The surface this nanobody covers, on an acyl-CoA thioesterase from Motiliproteus, is one face of a helix, with strands and a loop alongside. Charged and oily side chains lie close together on it.

Target sequence: MTFSIDHPIRWGDMDALGHLNNTLYFRLFEEARVQWLAEIGSDFTNSDQGPVIVHAACDFLYPVVYPATTRVSITVEEIGRSSFVLAHHLSTAQQPERTFAEGPCKVVWIDYRQNRSVPLPDSIRQKLERYRREQ

Starting nanobody: EVQLVESGGGLVQAGGSLRLFCAASGFISDDSHLAWLRQAPGKRREWVALITSFGFPRYADSVKDRFTISRDNAKNTVSLQMNSLKPEDTAIYFCARFNIFRPPLWGQGTQVTVSS

Predicted complex (target, then binder):
Amino acid sequence: MTFSIDHPIRWGDMDALGHLNNTLYFRLFEEARVQWLAEIGSDFTNSDQGPVIVHAACDFLYPVVYPATTRVSITVEEIGRSSFVLAHHLSTAQQPERTFAEGPCKVVWIDYRQNRSVPLPDSIRQKLERYRREQ
Amino acid sequence: EVQLVESGGGLVQAGGSLRLFCAASGFISDDSHLAWLRQAPGKRREWVALITSFGFPRYADSVKDRFTISRDNAKNTVSLQMNSLKPEDTAIYFCARFNIFRPPLWGQGTQVTVSS
Repeated sequence: MTFSIDHPIRWGDMDALGHLNNTLYFRLFEEARVQWLAEIGSDFTNSDQGPVIVHAACDFLYPVVYPATTRVSITVEEIGRSSFVLAHHLSTAQQPERTFAEGPCKVVWIDYRQNRSVPLPDSIRQKLERYRREQ
Repeated sequence: EVQLVESGGGLVQAGGSLRLFCAASGFISDDSHLAWLRQAPGKRREWVALITSFGFPRYADSVKDRFTISRDNAKNTVSLQMNSLKPEDTAIYFCARFNIFRPPLWGQGTQVTVSS
């Protein structure tokens, strides 16, 4: 499966060149992740253990210009013992076939008290498999 | 350090309504996500509602269409309007702040009791 969200950008989101500010791409990716976690019912507010981002990257392929509605989609690329990798893909509702930005995010499941990685809960692993990217 | 303090809990009859409030003693950045969780006696804490940093709400299925989360960043508050309350909504309700770089921060909770 693929999870997607749309977000209309605002004029104030543009940089001096009239392009979507590069820092907002990471916020758009994070917005999609948080909504995705809520959609799959994961407990990301658990006090004992939960997800932490250890790597995130974004390739800026085409500038997004106002007005536009961004469309971010998420798939699961890799599932490890204590980690997984999400693939983010950004298009717009106006140009859904064009890739404006994309990038991975590596998430590690940690014990917050010990600051150590722990195995993914079985329930989380099963939900991640539904969103695995087809090869 | 930021502290979260919940209020607005109490006793209500089934079918009734309550509005919970959560106030922060310090600044909540606009990149924070805010949530309400609850813990019924003898149960694990579960999430109830989330409002993202972009202001989009999400709800657990059990409360969808009955509860409404909202935030006011200027006042450092988040609220939860709870309508059509059922006895199974009886719990201690906690507000929380999180982002992807830090463990969540919780308040001390407020009791909601729904009588039949």

Every structure and binding effect described here comes from prediction, and none from measurement. Residues are numbered sequentially along each chain, not by an antibody scheme.

At the outset, the binder's CDR1 and CDR2 lie against the target helix, around R27, E31 and V34. Its CDR3 and framework reach target I53, Y112 and the loop from F44 to S47. All mutations are in the binder, and each mutant is built on the running best and compared with it.

Would H33E, L50V and S53N tighten or loosen the grip on the target? Loosen it greatly, by prediction, with no dependable pose left. Binder H33 hydrogen-bonds to target E30, so a glutamate there would probably set acid against acid. Valine also shortens the side chain resting on target F44, while binder S53 has little contact to lose.

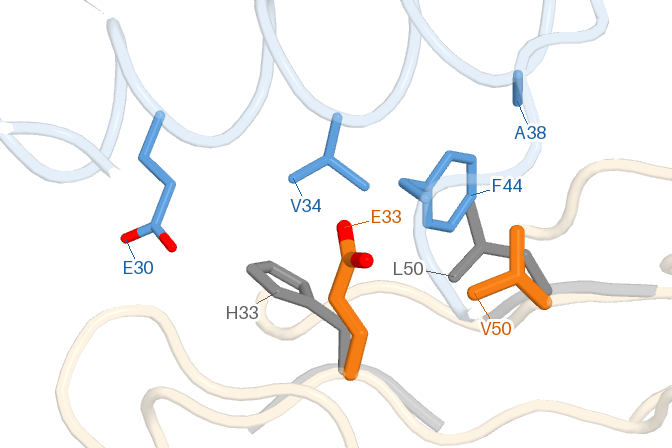
H33E and L50V, laid onto the earlier pose near target E30, V34 and F44, with old side chains gray, new ones orange and target residues blue. Only one of the repeated predictions is pictured each time, with dashes for its possible hydrogen bonds; some don't hold up in repeat predictions, and the text doesn't count them.

Is the F54Q, I100V, P104R mutant an upgrade? No, a steep predicted downgrade, and its placement is uncertain. Binder F54 nestles among target H7, R27, L28 and E31, I100 meets target I53, and P104 lies on target T45 and Y112. Making the first polar, the second smaller and the third charged may weaken all these patches at once.

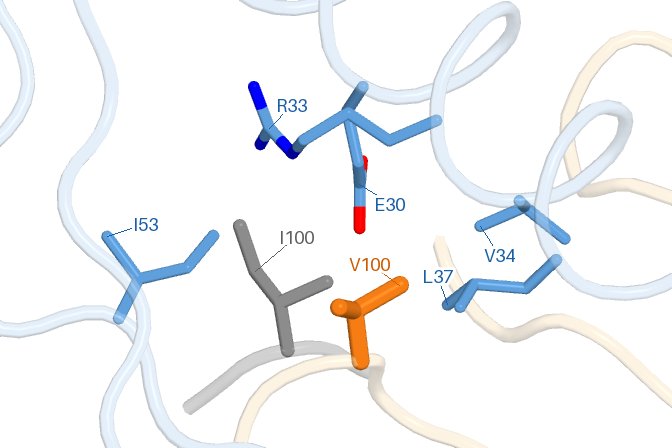
I100V beside target V34, L37 and I53.

Does the D30R, S53R, F54I mutant represent an improvement in binding? No, a large regression is predicted, without a trustworthy pose. Binder D30 bonds through its backbone to target R27, and S53 grazes the same residue. New arginines could be repelled there, and isoleucine may fill the space of the F54 ring poorly.

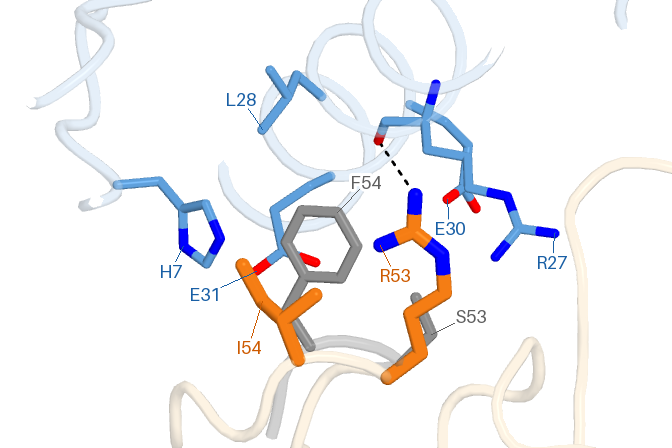
F54I and S53R near target H7, R27, L28 and E31.

Would the F56K, P104Y mutant bind better or worse than the running best? Neither; the prediction is about the same. Lysine leans on target Q35 as phenylalanine does, suggesting that no ring is needed there. Tyrosine gives up the proline's hold on target T45 and Y112, and binder H33 loses its bond to target E30. The contacts do not explain why this costs so little, and the starting design stays.

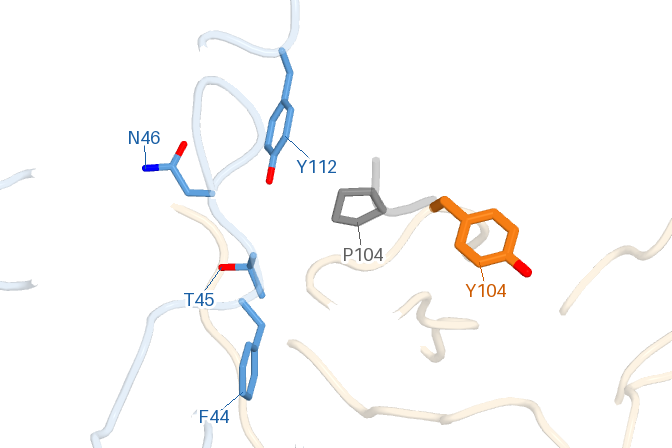
P104Y near target T45 and Y112.

Would D31Y, F54V and R58Y tighten or loosen the grip? Loosen it sharply, in the prediction, which finds no convincing arrangement. Valine offers much less surface than F54 to the patch around target L28. Rigid rings also replace binder R58, which lies on target A38, and D31, which skims target R27. Any of these could contribute.

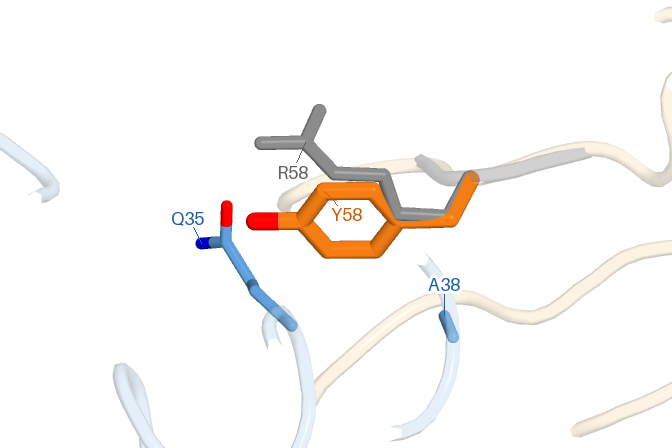
R58Y, laid onto the earlier pose beside target Q35 and A38.

Is the S53D, F54I, I100F mutant an upgrade? No, a severe downgrade in predicted binding. The new aspartate sits near the like charge of target E30, and isoleucine only brushes target H7 and E31. Yet F100 extends its packing from target I53 to V34, L37 and P51, and gains a backbone hydrogen bond with I53. A useful change may be hidden here by its companions.

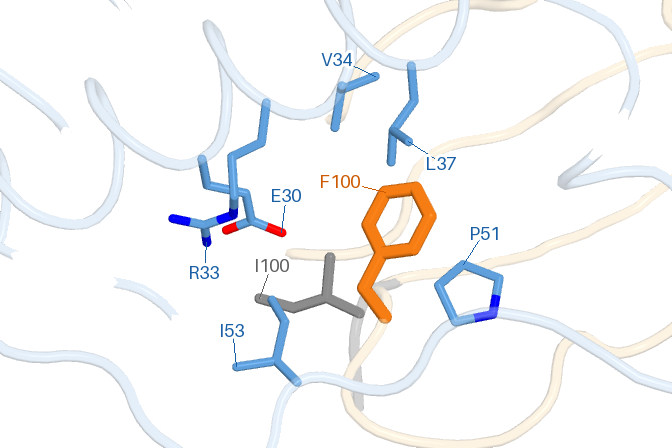
I100F among target V34, L37, P51 and I53.

Does the F54K, F56H, P103G mutant improve binding? No, it is predicted to regress badly, and no pose is reliable. Lysine brings a charge to the spot where F54 packs against target L28, a plausible cost. But the contacts of binder F56 with target Q35 and P103 with target Y112 are also at stake.

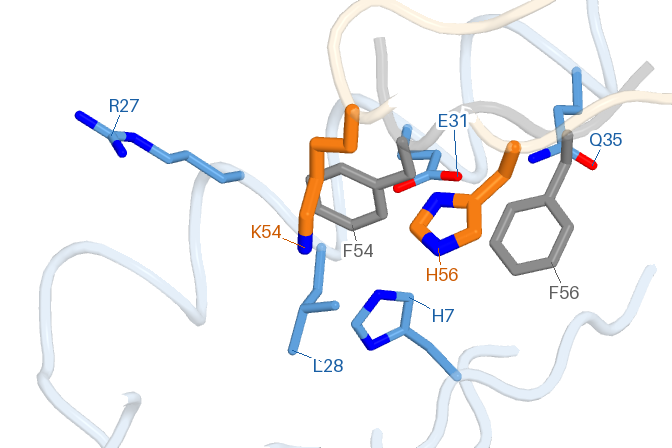
F54K and F56H near target H7, L28, E31 and Q35.

Would the T52P, F54M, I100R mutant bind better or worse than the running best? Far worse, as modelled, with its position unresolved. Proline lacks the hydroxyl that binder T52 can offer target E31. Methionine trades the F54 ring for a flexible chain, and arginine brings a charge toward the oily target I53.

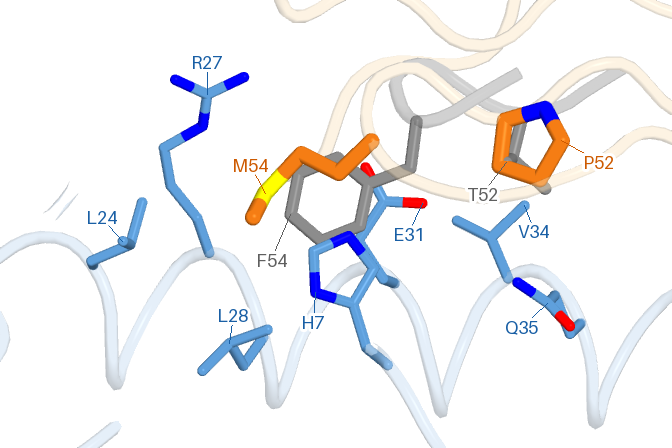
F54M and T52P near target L28, E31 and V34.

Would L50V, F54Y and P104N tighten or loosen the grip? Loosen it, according to the prediction. Tyrosine keeps target H7, L28 and E31 but loses R27. Valine no longer reaches target F44, asparagine lets go of target T45 and Y112, and binder P103 leaves Y112 too. Fresh packing between binder T52 and target Q35 apparently cannot compensate.

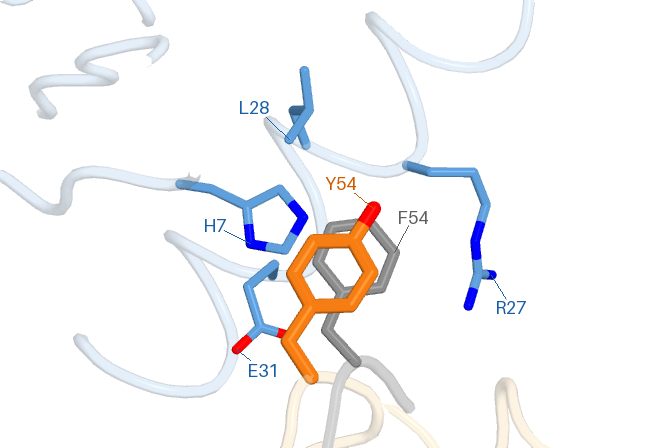
F54Y among target H7, R27, L28 and E31.

Is the F54L, N99T, P103A mutant an upgrade? No, a predicted downgrade. Leucine here holds target H7 and E31 but misses R27 and L28, and binder R58 comes off target A38. Alanine preserves the contact with target Y112, while T99 gives up only a faint touch on target E30. The thinner packing along the helix may be the cost.

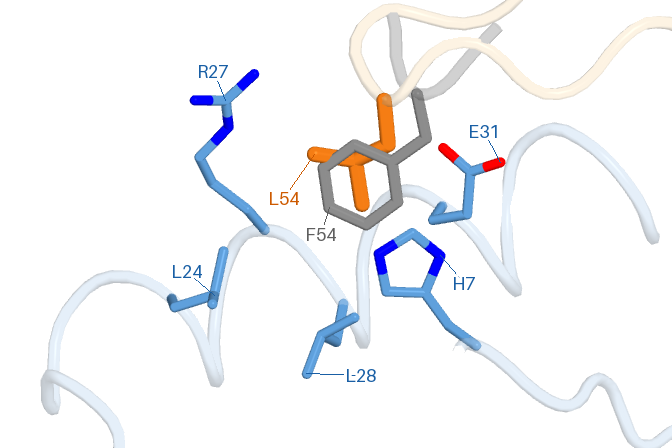
F54L near target H7, R27, L28 and E31.

Does the F54L, F56G, I100L mutant represent an improvement? Yes, a predicted improvement, and it becomes the running best. L100 packs on target V34, L37 and I53, with a backbone-to-backbone hydrogen bond to I53. Glycine largely gives up target Q35, but binder T52 gains target V34. This time L54 reaches target R27 and L28 as well as H7 and E31, so its fit seems to depend on the other mutations.

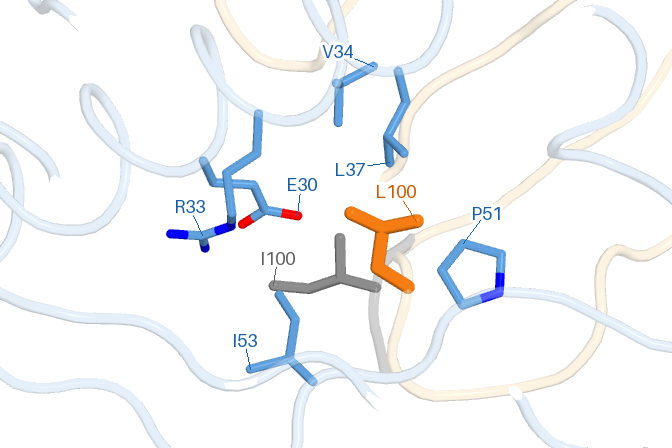
I100L among target V34, L37 and I53.

Would the L54R, L100A mutant bind better or worse than the running best? Worse, by prediction. Arginine hydrogen-bonds to target H7 and forms a salt bridge with target D13, but it leaves L28 and approaches the positive R10. Alanine abandons target V34, L37 and I53, backbone bond included. The new polar contacts seem a poor exchange for that hydrophobic packing.

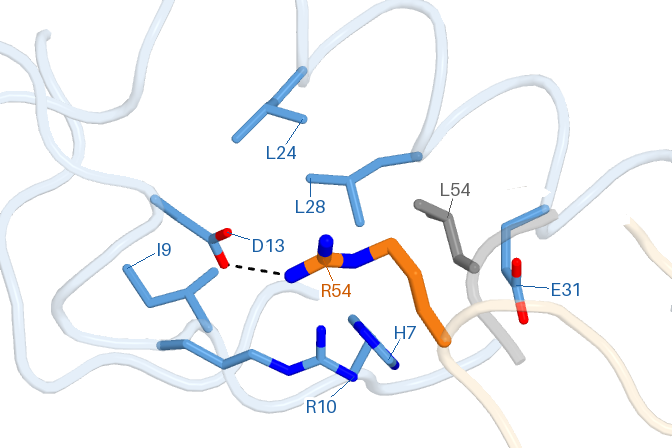
L54R near target H7, R10, D13 and E31.

Would F98H, N99R and F101L tighten or loosen the grip? Loosen it a great deal, the modelling says. Binder F98 spans target V34, F44 and T45, whereas the more polar histidine keeps only F44. Arginine finds no lasting partner, and L101 slips away from target I53. Even the unchanged L100 loses target L37 and its backbone bond, suggesting that CDR3 residues position one another.

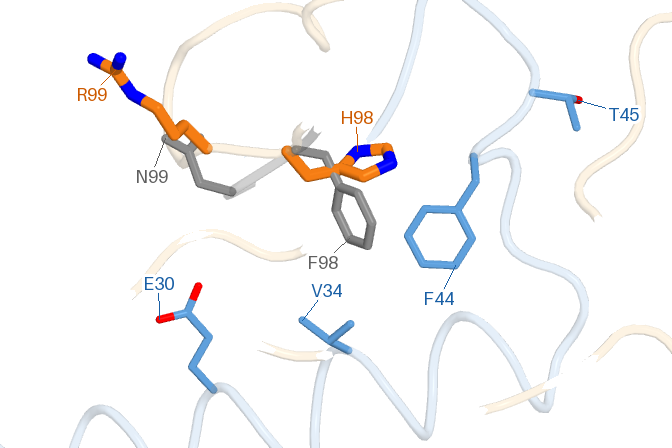
F98H and N99R near target E30, V34, F44 and T45.

Is the T52I, L54F, R58N mutant an upgrade? No, a major predicted downgrade, with no credible pose. Isoleucine cannot reproduce the side-chain hydrogen bond from T52 to target E31. In the running best, R58 bonds to target Q35 and forms a salt bridge with E39, which neutral asparagine cannot replace. Phenylalanine fits position 54 in the starting design, so those other changes are likelier causes.

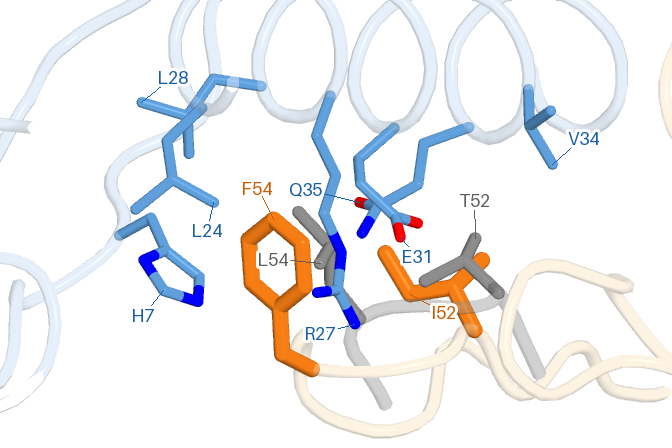
L54F and T52I near target L28, E31 and V34.

Does the D31T, P103G mutant improve binding? Yes, an improvement is predicted, and both mutations carry forward. Threonine skims target R27 as aspartate does, and glycine mostly releases target Y112. The gains come in the framework, where binder L37 packs on target N46 and binder R45 hydrogen-bonds to it, though some packing on target F44, S47 and I53 goes. A more flexible CDR3 might allow this shift.

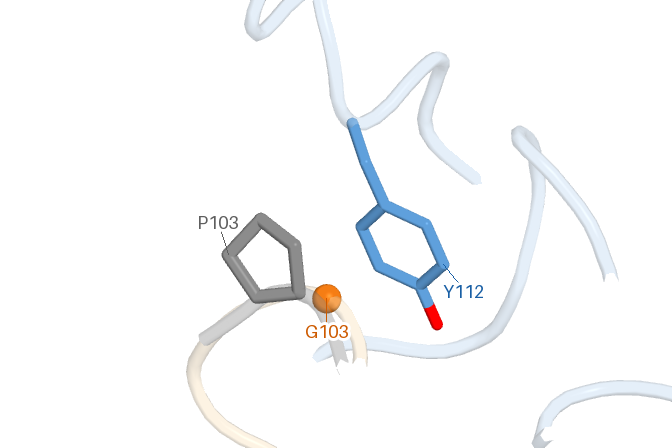
P103G beside target Y112.

Would the L34G, P57G, N99S mutant bind better or worse than the running best? Better, as computed, and it takes over that role. None of these positions holds the target before or after, so the effect is presumably indirect. Binder A35 now meets target T45, the G56 backbone bonds to target E31, and L100 adds target R33, while binder D30 loses its bond to target R27. Smaller side chains may let the loops settle differently.

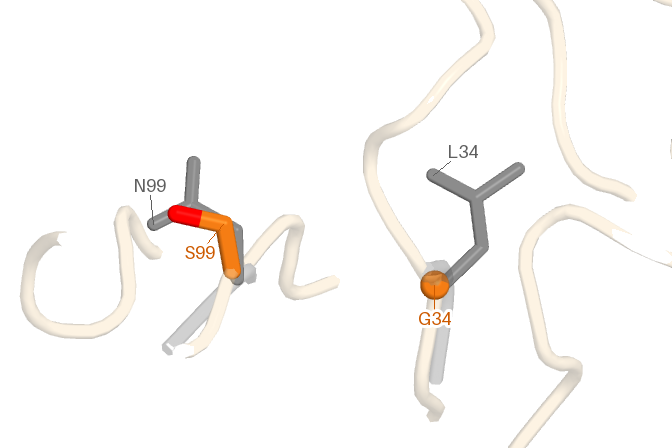
L34G and N99S, with no target residue close enough to draw.

Would L50V and R58S tighten or loosen the grip? Loosen it considerably, in the prediction. Binder R58 now lies along target F3, Q35 and A38 and pairs with E39; serine is too short and uncharged to do the same. Valine swaps target V34 for A38. Farther off, binder A35 and W106 lose interactions with target T45, so the disturbance appears to spread.

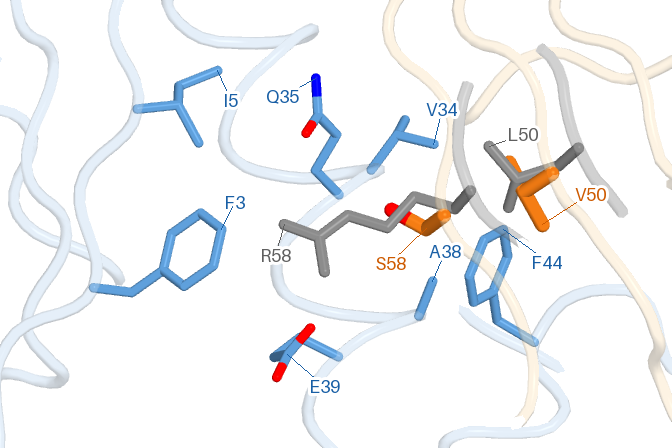
R58S and L50V near target F3, V34, Q35, A38 and E39.

Is the L54I, F98L, L100Y mutant an upgrade? No, a heavy downgrade in predicted binding. Isoleucine loses target R27 and L28, perhaps because it branches closer to the backbone than leucine. L98 keeps target F44 but drops V34 and T45. Tyrosine reaches target P51 at the expense of R33, I53 and the backbone bond, and the framework's hold on target N46 thins.

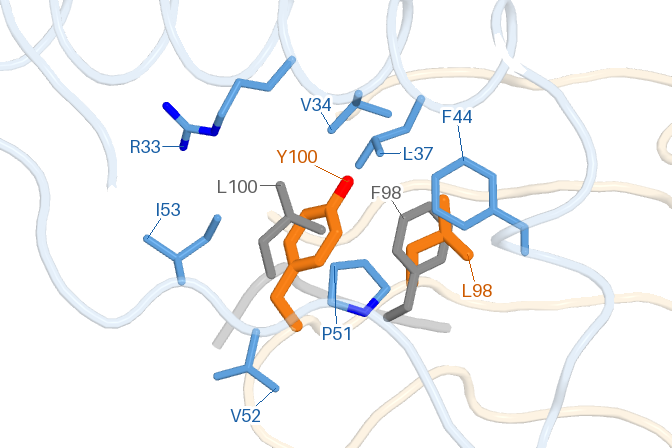
L100Y and F98L near target V34, L37, F44, P51 and I53.

The best design overall therefore carries D31T, L34G, F54L, F56G, P57G, N99S, I100L and P103G. It is predicted to bind far better than the start, with a confidently modelled interface.

Final nanobody: EVQLVESGGGLVQAGGSLRLFCAASGFISDTSHGAWLRQAPGKRREWVALITSLGGGRYADSVKDRFTISRDNAKNTVSLQMNSLKPEDTAIYFCARFSLFRGPLWGQGTQVTVSS

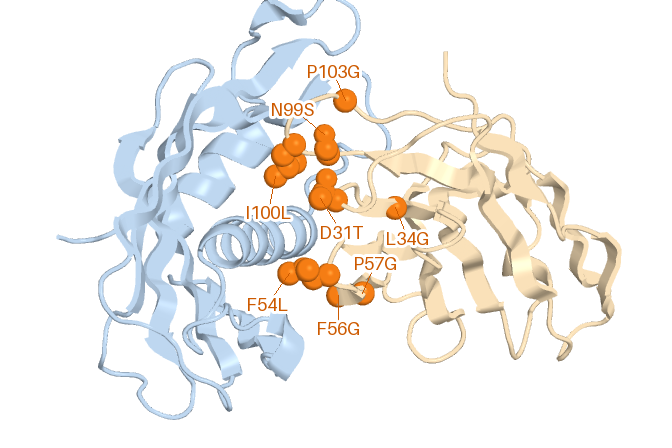
The whole final complex, with the target pale blue, the binder pale orange and side chains that differ from the start as orange spheres.

So what does this target want? Every mutant combines changes, so each preference is an inference. The predictions favor hydrophobic side chains of the right shape: leucine at binder position 100, against target V34, L37 and I53 with a backbone bond to I53; phenylalanine at 98, across target V34, F44 and T45; and leucine or phenylalanine at 54, among target H7, R27, L28 and E31.

Around these, they favor partners for the helix's acids, with binder H33 facing E30, T52 facing E31 and R58 facing E39. Binder R45, P104 and W106 cover the target loop around T45 and N46. Small residues at binder positions 34, 56, 57, 99 and 103 suit this design, perhaps by giving its loops room.

The predictions weigh against acids near target E30, against charged or beta-branched side chains at binder position 54, and against alanine, arginine or tyrosine at 100. They likewise disfavor shortening binder L50 or giving up the reach and charge of R58.